# Designing an antibody Fv against HxsD

The target is the His-Xaa-Ser system protein HxsD from Chlamydiota, possibly one domain of it: MKKTIKELEDNRLLLCLKKEVYTTEAIYASTYKFTKKCTIFIDPLDDQTLGIYFELKLASSNEELMIIAKDFCNELIEQQLRITLEKKFSNLKEVIVKQAFSPISNIKSYIKNE

The starting antibody Fv is: VH: QVQLQQSGAELVKPGASVKLSCKASGYTFTDYRIYWVKQRPGQGLEWIGEIFPDDGKTNFNEKFKSKATLTVDKSSSTAYMQLSSLTSEDSAVYYCTRYFPITYWGQGTLVTVSA VL: DIQMTQSPASLSVSVGETVTITCRASENIKGQLAWYQQKQGKSPQLLVYAANRLADGVPSRFSGSGSGTQYSLKINSLQSEDFGSYYCQHSFEIPRTFGGGTKLEIK

Structure prediction before any mutation:
Amino acid sequence: MKKTIKELEDNRLLLCLKKEVYTTEAIYASTYKFTKKCTIFIDPLDDQTLGIYFELKLASSNEELMIIAKDFCNELIEQQLRITLEKKFSNLKEVIVKQAFSPISNIKSYIKNE
Amino acid sequence: QVQLQQSGAELVKPGASVKLSCKASGYTFTDYRIYWVKQRPGQGLEWIGEIFPDDGKTNFNEKFKSKATLTVDKSSSTAYMQLSSLTSEDSAVYYCTRYFPITYWGQGTLVTVSA
Amino acid sequence: DIQMTQSPASLSVSVGETVTITCRASENIKGQLAWYQQKQGKSPQLLVYAANRLADGVPSRFSGSGSGTQYSLKINSLQSEDFGSYYCQHSFEIPRTFGGGTKLEIK
């Protein structure tokens, strides 16, 4: 059984993420907020799992690393939601354009792809 | 201190198989993957593949997928690589490495394939 | 597969000189690059990880830099113990490819 968060030696931590739940785009977007405090590596662990390694740039406790990893997970959820909403907004924009140039019966087919 | 102790040199005949060992100490064996590297005389380094000791999952360079088999024994903290159907192209030094992001290397095992 | 092109293949220099070795990746590897030193008859040893982080015990005359596809290892004020072979390796994806190596020789 694979833990979601593994503490490693020398103030390092591994976060295991399922690829089917979190997109690569969201993962990379989430790293920018943390690159001042941490060195972050993203590495495939297997076909279904992406590993995120955290190492504090300044010597600190594993407790601080755990807090940072949990904050990264919260940022990841926010980035995933933002990306999902951007895609849905793009779909709504397309429906509005189609409504302006198409019979009303055609609009229903565009809405089904939310 | 992290240490990887590899088995001794092997002299083997073409067509045979060989099993190399890499005994790890100084850290929690199941927390880190082990990867293997090939170095032919006068040539560079080639990444063969890796194994996760906790569940035995592997990732391979496709070049070596049919050549190498990776296993571990958790009770002895030992990783193994079996090389099959040996040819002269398999004559090399083979290293085990604890990965990542800091790597620790074993001393290497020389395999010589000779008729 | 990501290809790592390392240059120069060999370099003949004197003690006290400054040396720069380069490594080009065929794709952006996001700084996930390591440098290794291999002295004759010995296993490789980690010098630099994450493009610019020195491993423990590595002298400060070594430094790594770069991003994207371009990376460098610099050795200031070369010492006699620095001669040997140097390799870069990415850890961005599988397979984790090495560069072809740079042999650093005494002039």
């Amino acid at each position: 059984m694979k833990k979601t968060i593994k503490e490693l030696e020398d103030n390092r931590l591994l976060l295991c993420l399922k690829k089917e739940v979190y997109t690569t785009e969201a993962i990379y977007a989430s790293t920018y907020k943390f690159t001042k405090k941490c060195t972050i590596f993203i590495d495939p662990l297997d076909d279904q799992t992406l590993g995120i390694y955290f190492e504090l740039k300044l010597a600190s406790s594993n407790e601080e690393l755990m807090i940072i990893a949990k904050d990264f997970c919260n940022e990841l959820i926010e980035q995933q939601l933002r990306i999902t909403l951007e895609k849905k907004f793009s779909n709504l924009k397309e429906v509005i354009v189609k409504q302006a140039f198409s019979p009303i019966s055609n609009i229903k087919s565009y809405i089904k792809n939310e | 201190q992290v240490q990887l102790q590899q088995s001794g040199a092997e002299l083997v005949k073409p067509g045979a198989s060989v099993k190399l060992s890499c005994k790890a100490s100084g850290y929690t064996f199941t927390d880190y993957r082990i990867y293997w590297v090939k170095q032919r005389p006068g040539q560079g380094l080639e990444w063969i593949g890796e194994i996760f000791p906790d569940d035995g999952k592997t990732n391979f360079n496709e070049k070596f997928k049919s050549k190498a088999t990776l296993t571990v024994d958790k009770s002895s903290s030992t990783a193994y690589m079996q090389l099959s159907s040996l040819t002269s192209e398999d004559s090399a030094v083979y290293y085990c490495t604890r990965y990542f992001p800091i790597t620790y290397w074993g001393q290497g095992t020389l395999v010589t394939v000779s008729a | 597969d990501i290809q790592m092109t390392q240059s120069p293949a060999s370099l003949s220099v004197s003690v006290g000189e400054t040396v720069t070795i380069t490594c080009r990746a065929s794709e952006n590897i996001k700084g996930q690059l390591a440098w290794y030193q291999q002295k004759q008859g010995k296993s490789p040893q980690l010098l630099v990880y994450a493009a610019n982080r020195l491993a423990d015990g590595v002298p400060s005359r070594f430094s790594g830099s770069g991003s994207g596809t371009q990376y460098s290892l610099k050795i200031n004020s070369l010492q006699s113990e620095d001669f040997g072979s140097y390799y870069c390796q990415h850890s961005f994806e599988i397979p984790r490819t090495f560069g072809g190596g740079t042999k650093l020789e005494i002039k």

The site spans target strands bearing charged Lys6, Glu9, Arg12, Asp43 and Asp46 alongside aromatic Phe41 and Tyr53, with Thr24 and Tyr28 on a helical edge. Numbering is sequential along each chain, and residues without a heavy-chain or light-chain label belong to the target.

All structures and outcomes here are computed, not measured. Each round mutates the incumbent, the best design so far. Mutations arrive in groups, so explanations are inferences.

## The loops facing the strands

Problem 1: How would binding shift with heavy-chain T30S, R98G, Y99G and P101F?

Solution: It would likely weaken greatly, so the starting design stays. Heavy-chain Arg98 gives up its salt bridge to Glu9, and a bulky ring replaces heavy-chain Pro101 against Arg12 and Phe41. The glycines may also loosen CDR-H3, but no reliable pose emerges to check this.

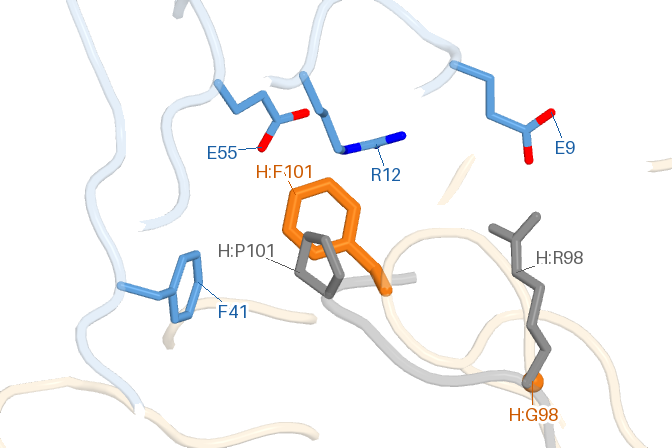
Heavy-chain P101F and R98G are overlaid on the earlier pose, old side chains gray and new ones orange, with target Glu9, Arg12 and Phe41 in blue. Here and below, any dashes link polar atoms that lie close in one sampled model; the discussion ignores those that don't recur across predictions.

Problem 2: Would a variant with heavy-chain F100P and light-chain K30R and I94L be preferred over the incumbent?

Solution: Yes, it is predicted to bind far better and becomes the incumbent. Heavy-chain Pro100 still rests on Phe41 and Tyr53, perhaps while stiffening CDR-H3. Light-chain Arg30 keeps the Tyr28 contact, and light-chain Leu94 lies against Pro44 and Asp46, where isoleucine only grazes Pro44. The pose shifts, and Glu9 trades its salt bridge with heavy-chain Arg98 for hydrogen bonds with heavy-chain Thr28.

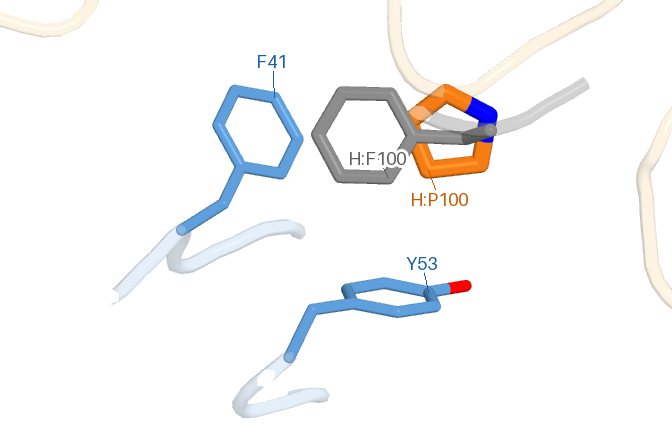
Heavy-chain F100P appears beside target Phe41 and Tyr53.

Problem 3: Would heavy-chain Y32L with light-chain R30K and R96P count as affinity-maturing?

Solution: No, predicted affinity erodes sharply. Proline cannot replace the bonds from light-chain Arg96, in CDR-L3, to the Asp43 carboxylate and Pro44 backbone. Heavy-chain Leu32 lacks tyrosine's hydrogen bond to Arg12, and light-chain Lys30 scarcely reaches Tyr28.

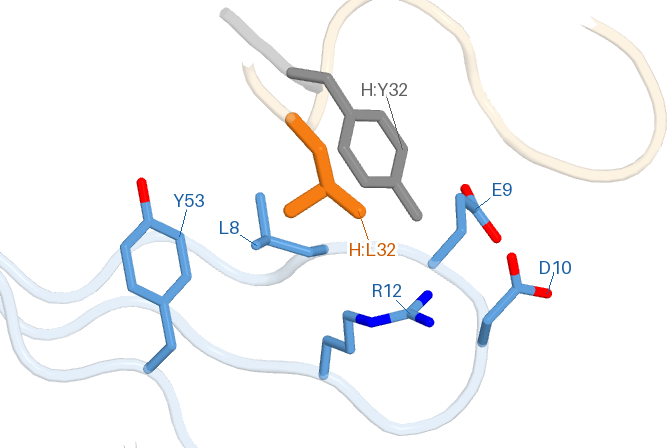
Heavy-chain Y32L appears near target Glu9, Arg12 and Tyr53.

Problem 4: Frankly, are heavy-chain F52L and N59F with light-chain Q32Y bad news for binding?

Solution: Yes, modelled binding suffers badly, with no trustworthy pose. In the incumbent, heavy-chain Phe52 rests on Leu45, while heavy-chain Asn59 and light-chain Gln32 hydrogen-bond to the backbones of Leu45 and Ile42, respectively. Aromatic rings probably fit poorly in place of those amides.

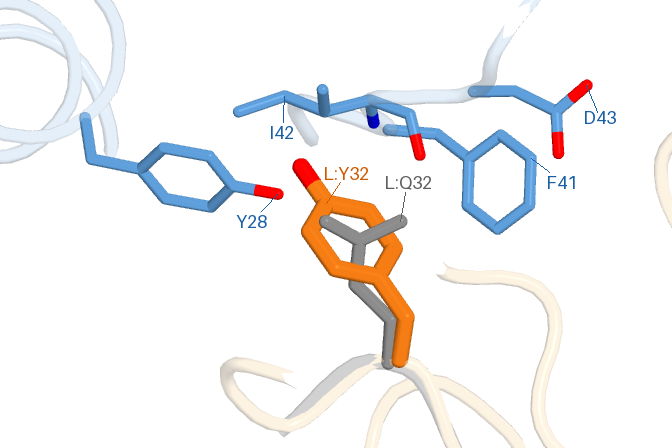
Light-chain Q32Y is overlaid on the earlier pose near target Tyr28 and Ile42.

## The aromatic patch and its neighbours

Problem 5: How would binding shift with heavy-chain P100I and light-chain R30F, F92L and R96S?

Solution: It would probably fall steeply. Heavy-chain Ile100 meets Asp43 instead of Phe41, light-chain Leu92 leaves Tyr28 for Ile42, and light-chain Ser96 loses the Asp43 salt bridge. Light-chain Phe30 adds contact with Thr24, apparently too little to compensate.

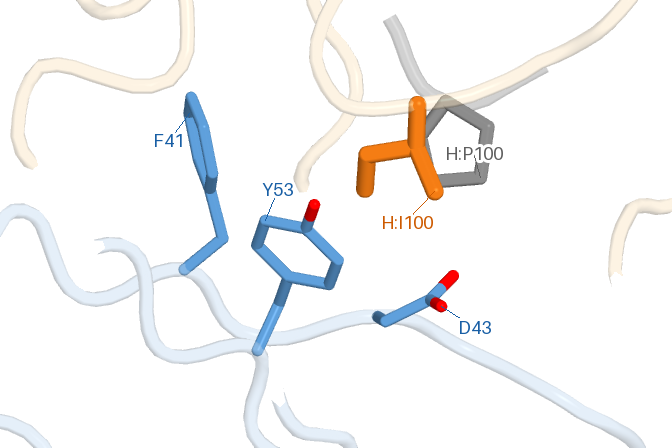
Heavy-chain P100I appears with target Phe41, Asp43 and Tyr53.

Problem 6: Would heavy-chain D31S and P100F with light-chain R30M be preferred over the incumbent?

Solution: No, the incumbent is predicted to bind far better. Heavy-chain Ser31 loses aspartate's hydrogen bond to the Glu9 backbone and only brushes Leu8. Heavy-chain Phe100 still covers Phe41 and Tyr53, and light-chain Met30 still meets Tyr28, so contacts hardly explain a drop this large.

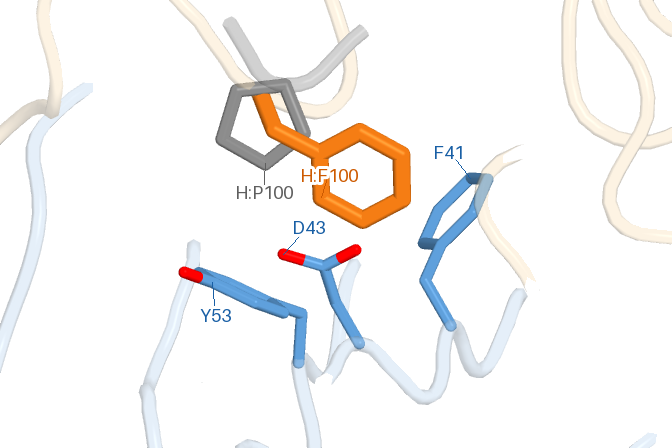
Heavy-chain P100F appears with target Phe41, Asp43 and Tyr53.

Problem 7: Would heavy-chain Y32W and D54E with light-chain L94I mature affinity?

Solution: No, computed affinity drops greatly, and the pose is uncertain. These conservative mutations alter heavy-chain Tyr32 against Glu9 and Arg12, heavy-chain Asp54 paired with Lys6, and light-chain Leu94 against Pro44 and Asp46. Length and shape may matter even when chemical class is preserved.

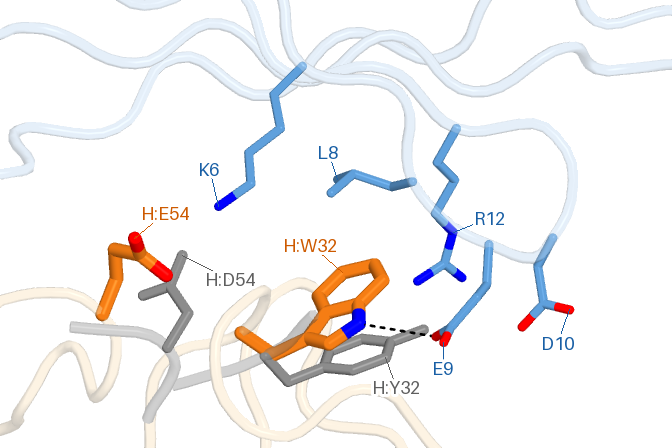
Heavy-chain Y32W and D54E appear near target Lys6, Glu9 and Arg12.

## The stretch from Asp43 to Asp46

Problem 8: Honestly, are heavy-chain D31E, R33V, N59A and Y99F bad news for binding?

Solution: Yes, predicted binding suffers. Asp43 loses its salt bridge with heavy-chain Arg33 and its hydrogen bond with heavy-chain Tyr99, while heavy-chain Ala59 drops the bond to the Leu45 backbone. Heavy-chain Glu31 gains a salt bridge to Arg12, which seems not to offset these losses.

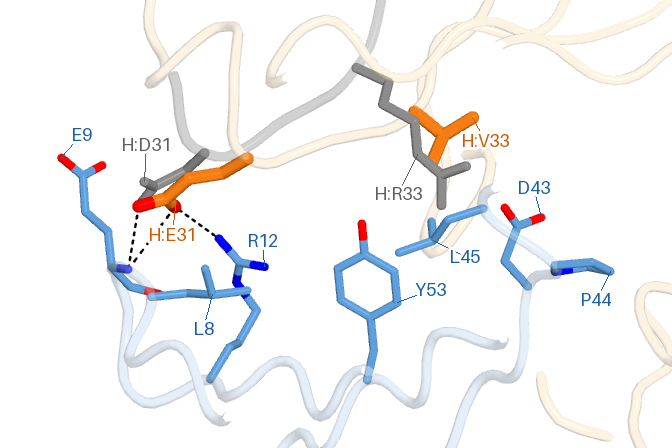
Heavy-chain D31E and R33V appear with target Glu9, Arg12 and Asp43.

Problem 9: How would binding shift with heavy-chain N59D and Y99H and light-chain F92W and L94R?

Solution: It would likely weaken severely, and no dependable pose is found. In the incumbent, these positions meet the Leu45 backbone, Phe41 and Asp43, Tyr28, and Pro44 and Asp46, respectively. New charges and reshaped rings may disturb that fit.

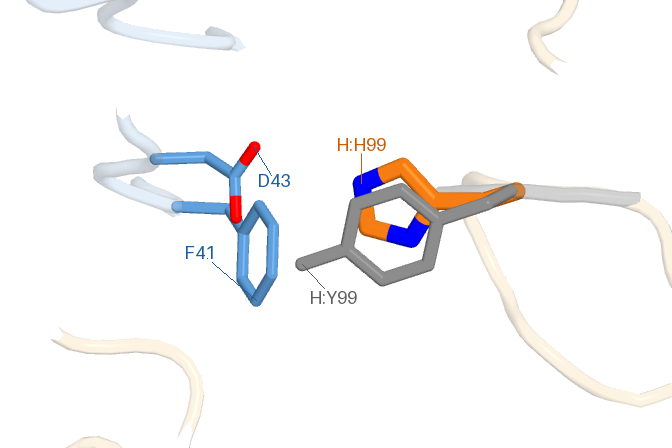
Heavy-chain Y99H is overlaid on the earlier pose beside target Phe41 and Asp43.

Problem 10: Would light-chain R30Y, L94R and R96L be preferred over the incumbent?

Solution: No, the incumbent is expected to bind far better, and the variant cannot be placed reliably. The mutations change the side chains facing Tyr28 and Pro44 and remove the charge that light-chain Arg96 offers Asp43. A new arginine nearby does not rescue this combination.

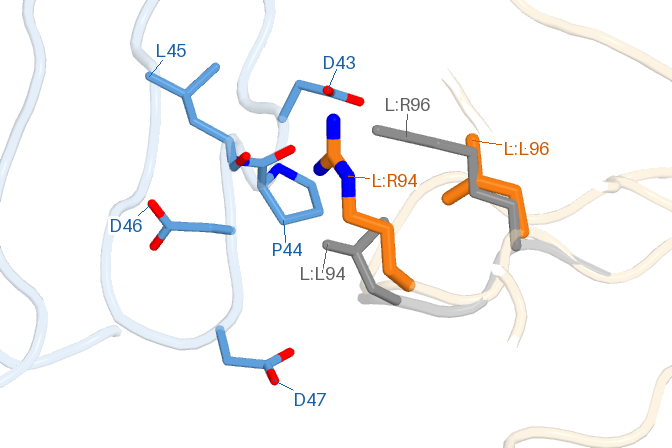
Light-chain L94R and R96L are overlaid on the earlier pose near target Asp43, Pro44 and Asp46.

Problem 11: Would heavy-chain D31G and R33K with light-chain N52S count as affinity-maturing?

Solution: Yes, predicted affinity improves, and all three mutations carry forward. Heavy-chain Gly31, in CDR-H1, removes a negative charge near Glu9, plausibly easing repulsion, and its backbone hydrogen-bonds to Arg12. Heavy-chain Lys33 keeps the Asp43 salt bridge but not the Tyr53 hydrogen bond. Light-chain position 52 has no lasting contact before or after. Elsewhere, heavy-chain Asp55 pairs with Lys6, and heavy-chain Phe52 moves from Leu45 to Leu14.

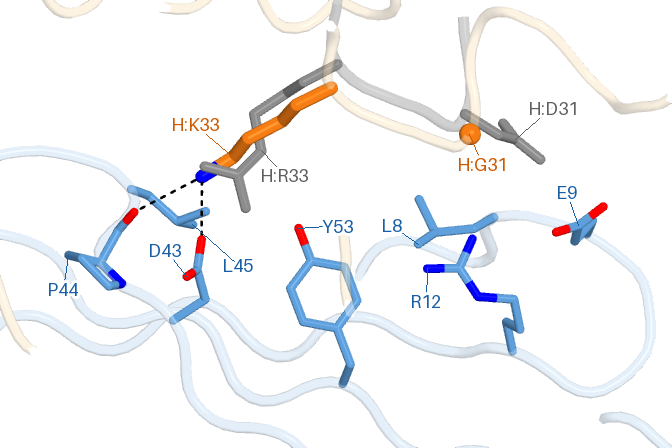
Heavy-chain R33K and D31G appear with target Glu9, Arg12 and Asp43.

Problem 12: Frankly, is heavy-chain K33R with light-chain R53N and L94I bad news for binding?

Solution: Yes, modelled binding declines. Local contacts do not explain it: heavy-chain Arg33 regains the Tyr53 hydrogen bond, light-chain Ile94 keeps leucine's partners, and light-chain Asn53 loses only a glancing touch on Thr39. The cost may lie in CDR-H2, where heavy-chain Asp54 and Asp55 both release Lys6.

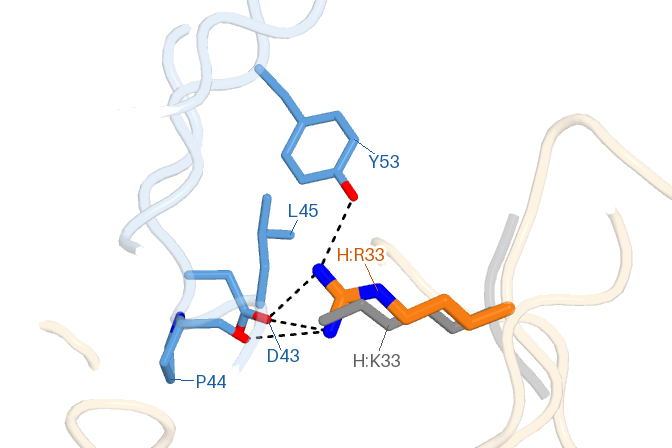
Heavy-chain K33R appears beside target Asp43, Pro44 and Tyr53.

## The flanks at Tyr28 and Arg12

Problem 13: How would binding shift with heavy-chain Y32W and P100F and light-chain R30M and F92V?

Solution: It would probably weaken. Heavy-chain Phe100 keeps the aromatic contacts but loses a backbone hydrogen bond to Arg12, and the smaller light-chain Val92 gives up close packing against Thr24 and Tyr28. Light-chain Met30 stays on Tyr28, while heavy-chain Trp32 adds a hydrogen bond to Asp10, apparently not enough.

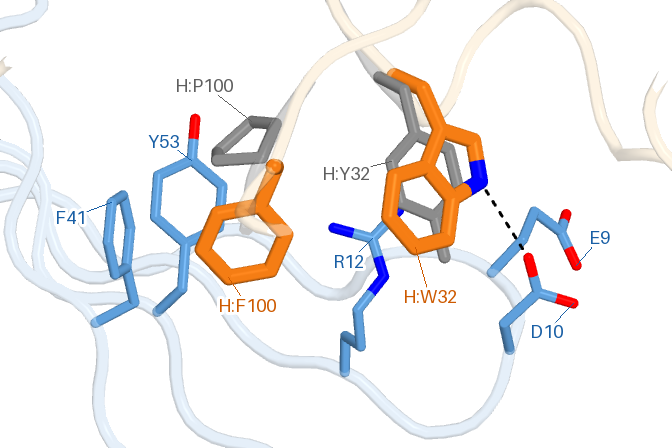
Heavy-chain P100F and Y32W appear with target Asp10, Arg12, Phe41 and Tyr53.

Problem 14: Would heavy-chain Y35L with light-chain R53N, F92D and E93T be preferred over the incumbent?

Solution: Yes, it is predicted to bind better and becomes the incumbent. Light-chain Asp92 surrenders phenylalanine's packing against Thr24 and Tyr28, while light-chain Arg30 picks up Thr24. Light-chain Thr93 merely brushes Pro44, like the glutamate it replaces, and neither heavy-chain Leu35 nor light-chain Asn53 steadily touches the target. The contacts leave this gain largely unexplained.

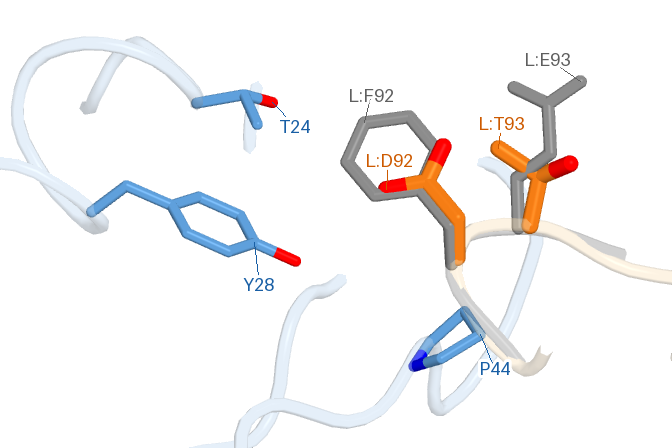
Light-chain F92D and E93T appear near target Thr24, Tyr28 and Pro44.

Problem 15: Would heavy-chain Y32L and P100L with light-chain R96T mature affinity?

Solution: No, computed affinity erodes. Heavy-chain Leu100 preserves contact with Phe41 and Tyr53, but heavy-chain Leu32 loses the Arg12 hydrogen bond and light-chain Thr96 loses the Asp43 salt bridge. As in round 3, missing polar partners are a plausible cause.

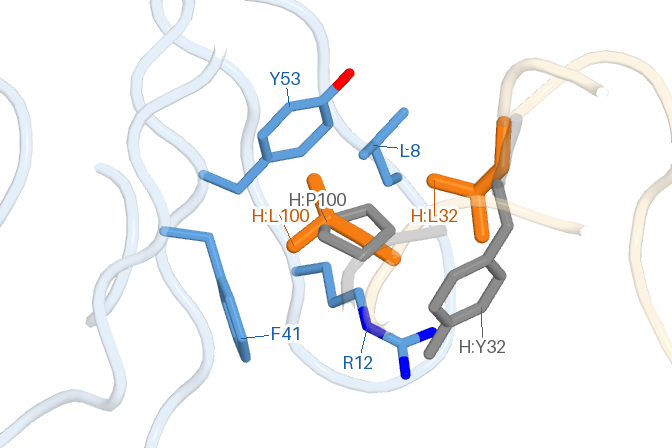
Heavy-chain P100L and Y32L appear with target Arg12, Phe41 and Tyr53.

Problem 16: Honestly, are heavy-chain G31D and P100F with light-chain R30F and L94I bad news for binding?

Solution: Yes, predicted binding suffers greatly. In a shifted pose, heavy-chain Asp31 meets Lys6 and Leu8, but both it and heavy-chain Tyr32 lose their hydrogen bonds to Arg12. Light-chain Phe30 loses Thr24, and light-chain Ile94 loses Asp46. Heavy-chain Phe100 retains its aromatic partners, suggesting that these alone cannot secure the fit.

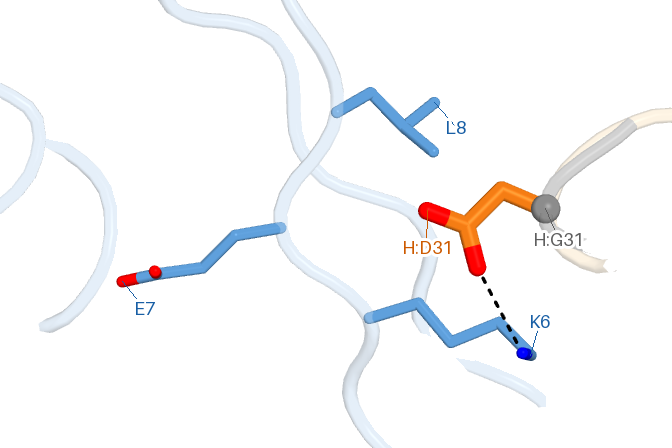
Heavy-chain G31D appears near target Lys6 and Leu8, with the old binder overlaid on the new pose.

Problem 17: How would binding shift with heavy-chain G31W and K57F and light-chain Y49I and R96M?

Solution: It would likely weaken drastically, leaving no convincing pose. Neutral side chains cannot reproduce the salt bridges from heavy-chain Lys57 to Asp46 and light-chain Arg96 to Asp43. Tryptophan may also crowd Arg12, and Phe41 loses the ring of light-chain Tyr49, a framework residue.

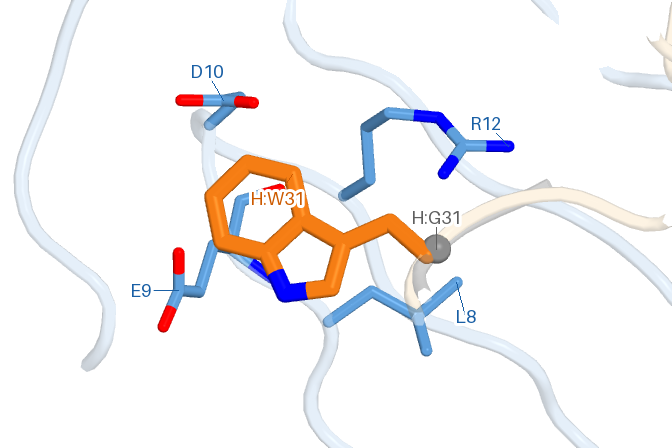
Heavy-chain G31W is overlaid on the earlier pose near target Glu9 and Arg12.

## What this surface wants from a binder

The best design comes from round 14 and is predicted to bind far better than the start: VH: QVQLQQSGAELVKPGASVKLSCKASGYTFTGYKILWVKQRPGQGLEWIGEIFPDDGKTNFNEKFKSKATLTVDKSSSTAYMQLSSLTSEDSAVYYCTRYPPITYWGQGTLVTVSA VL: DIQMTQSPASLSVSVGETVTITCRASENIRGQLAWYQQKQGKSPQLLVYAASNLADGVPSRFSGSGSGTQYSLKINSLQSEDFGSYYCQHSDTLPRTFGGGTKLEIK

It carries heavy-chain D31G, R33K, Y35L and F100P, with light-chain K30R, N52S, R53N, F92D, E93T and I94L. Its interface is modelled with confidence.

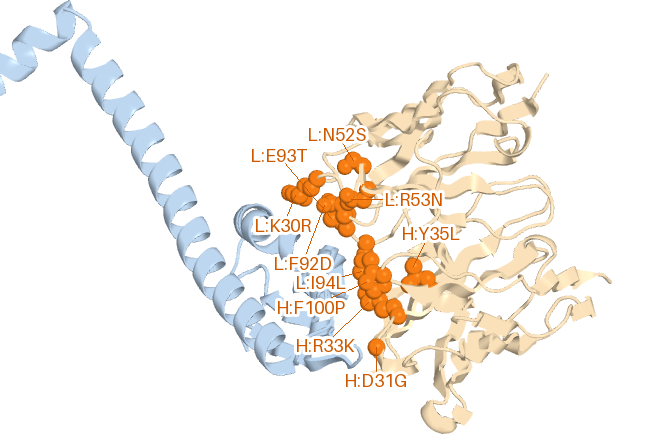
The final complex shows the target in pale blue and the binder in pale orange, with mutated side chains as orange spheres.

No mutation is tested alone, but the predictions favor matched charges: heavy-chain Lys33 and light-chain Arg96 at Asp43, heavy-chain Lys57 at Asp46, and heavy-chain Asp54 and Asp55 at Lys6. They also favor hydrogen-bonding side chains, with heavy-chain Thr28 at Glu9, heavy-chain Tyr32 at Arg12, heavy-chain Tyr99 at Asp43, and heavy-chain Asn59 and light-chain Gln32 along the target backbone.

For shape, they favor compact heavy-chain Pro100 on Phe41 and Tyr53, tiny heavy-chain Gly31 beside Arg12, aliphatic light-chain Leu94 on Pro44, and long light-chain Arg30 across Thr24 and Tyr28. Light-chain position 92 need not be aromatic.

They disfavor combinations that strip positive charge from around Asp43, replace backbone-binding amides, return an acid to heavy-chain position 31, or put a larger hydrophobic side chain at heavy-chain position 100.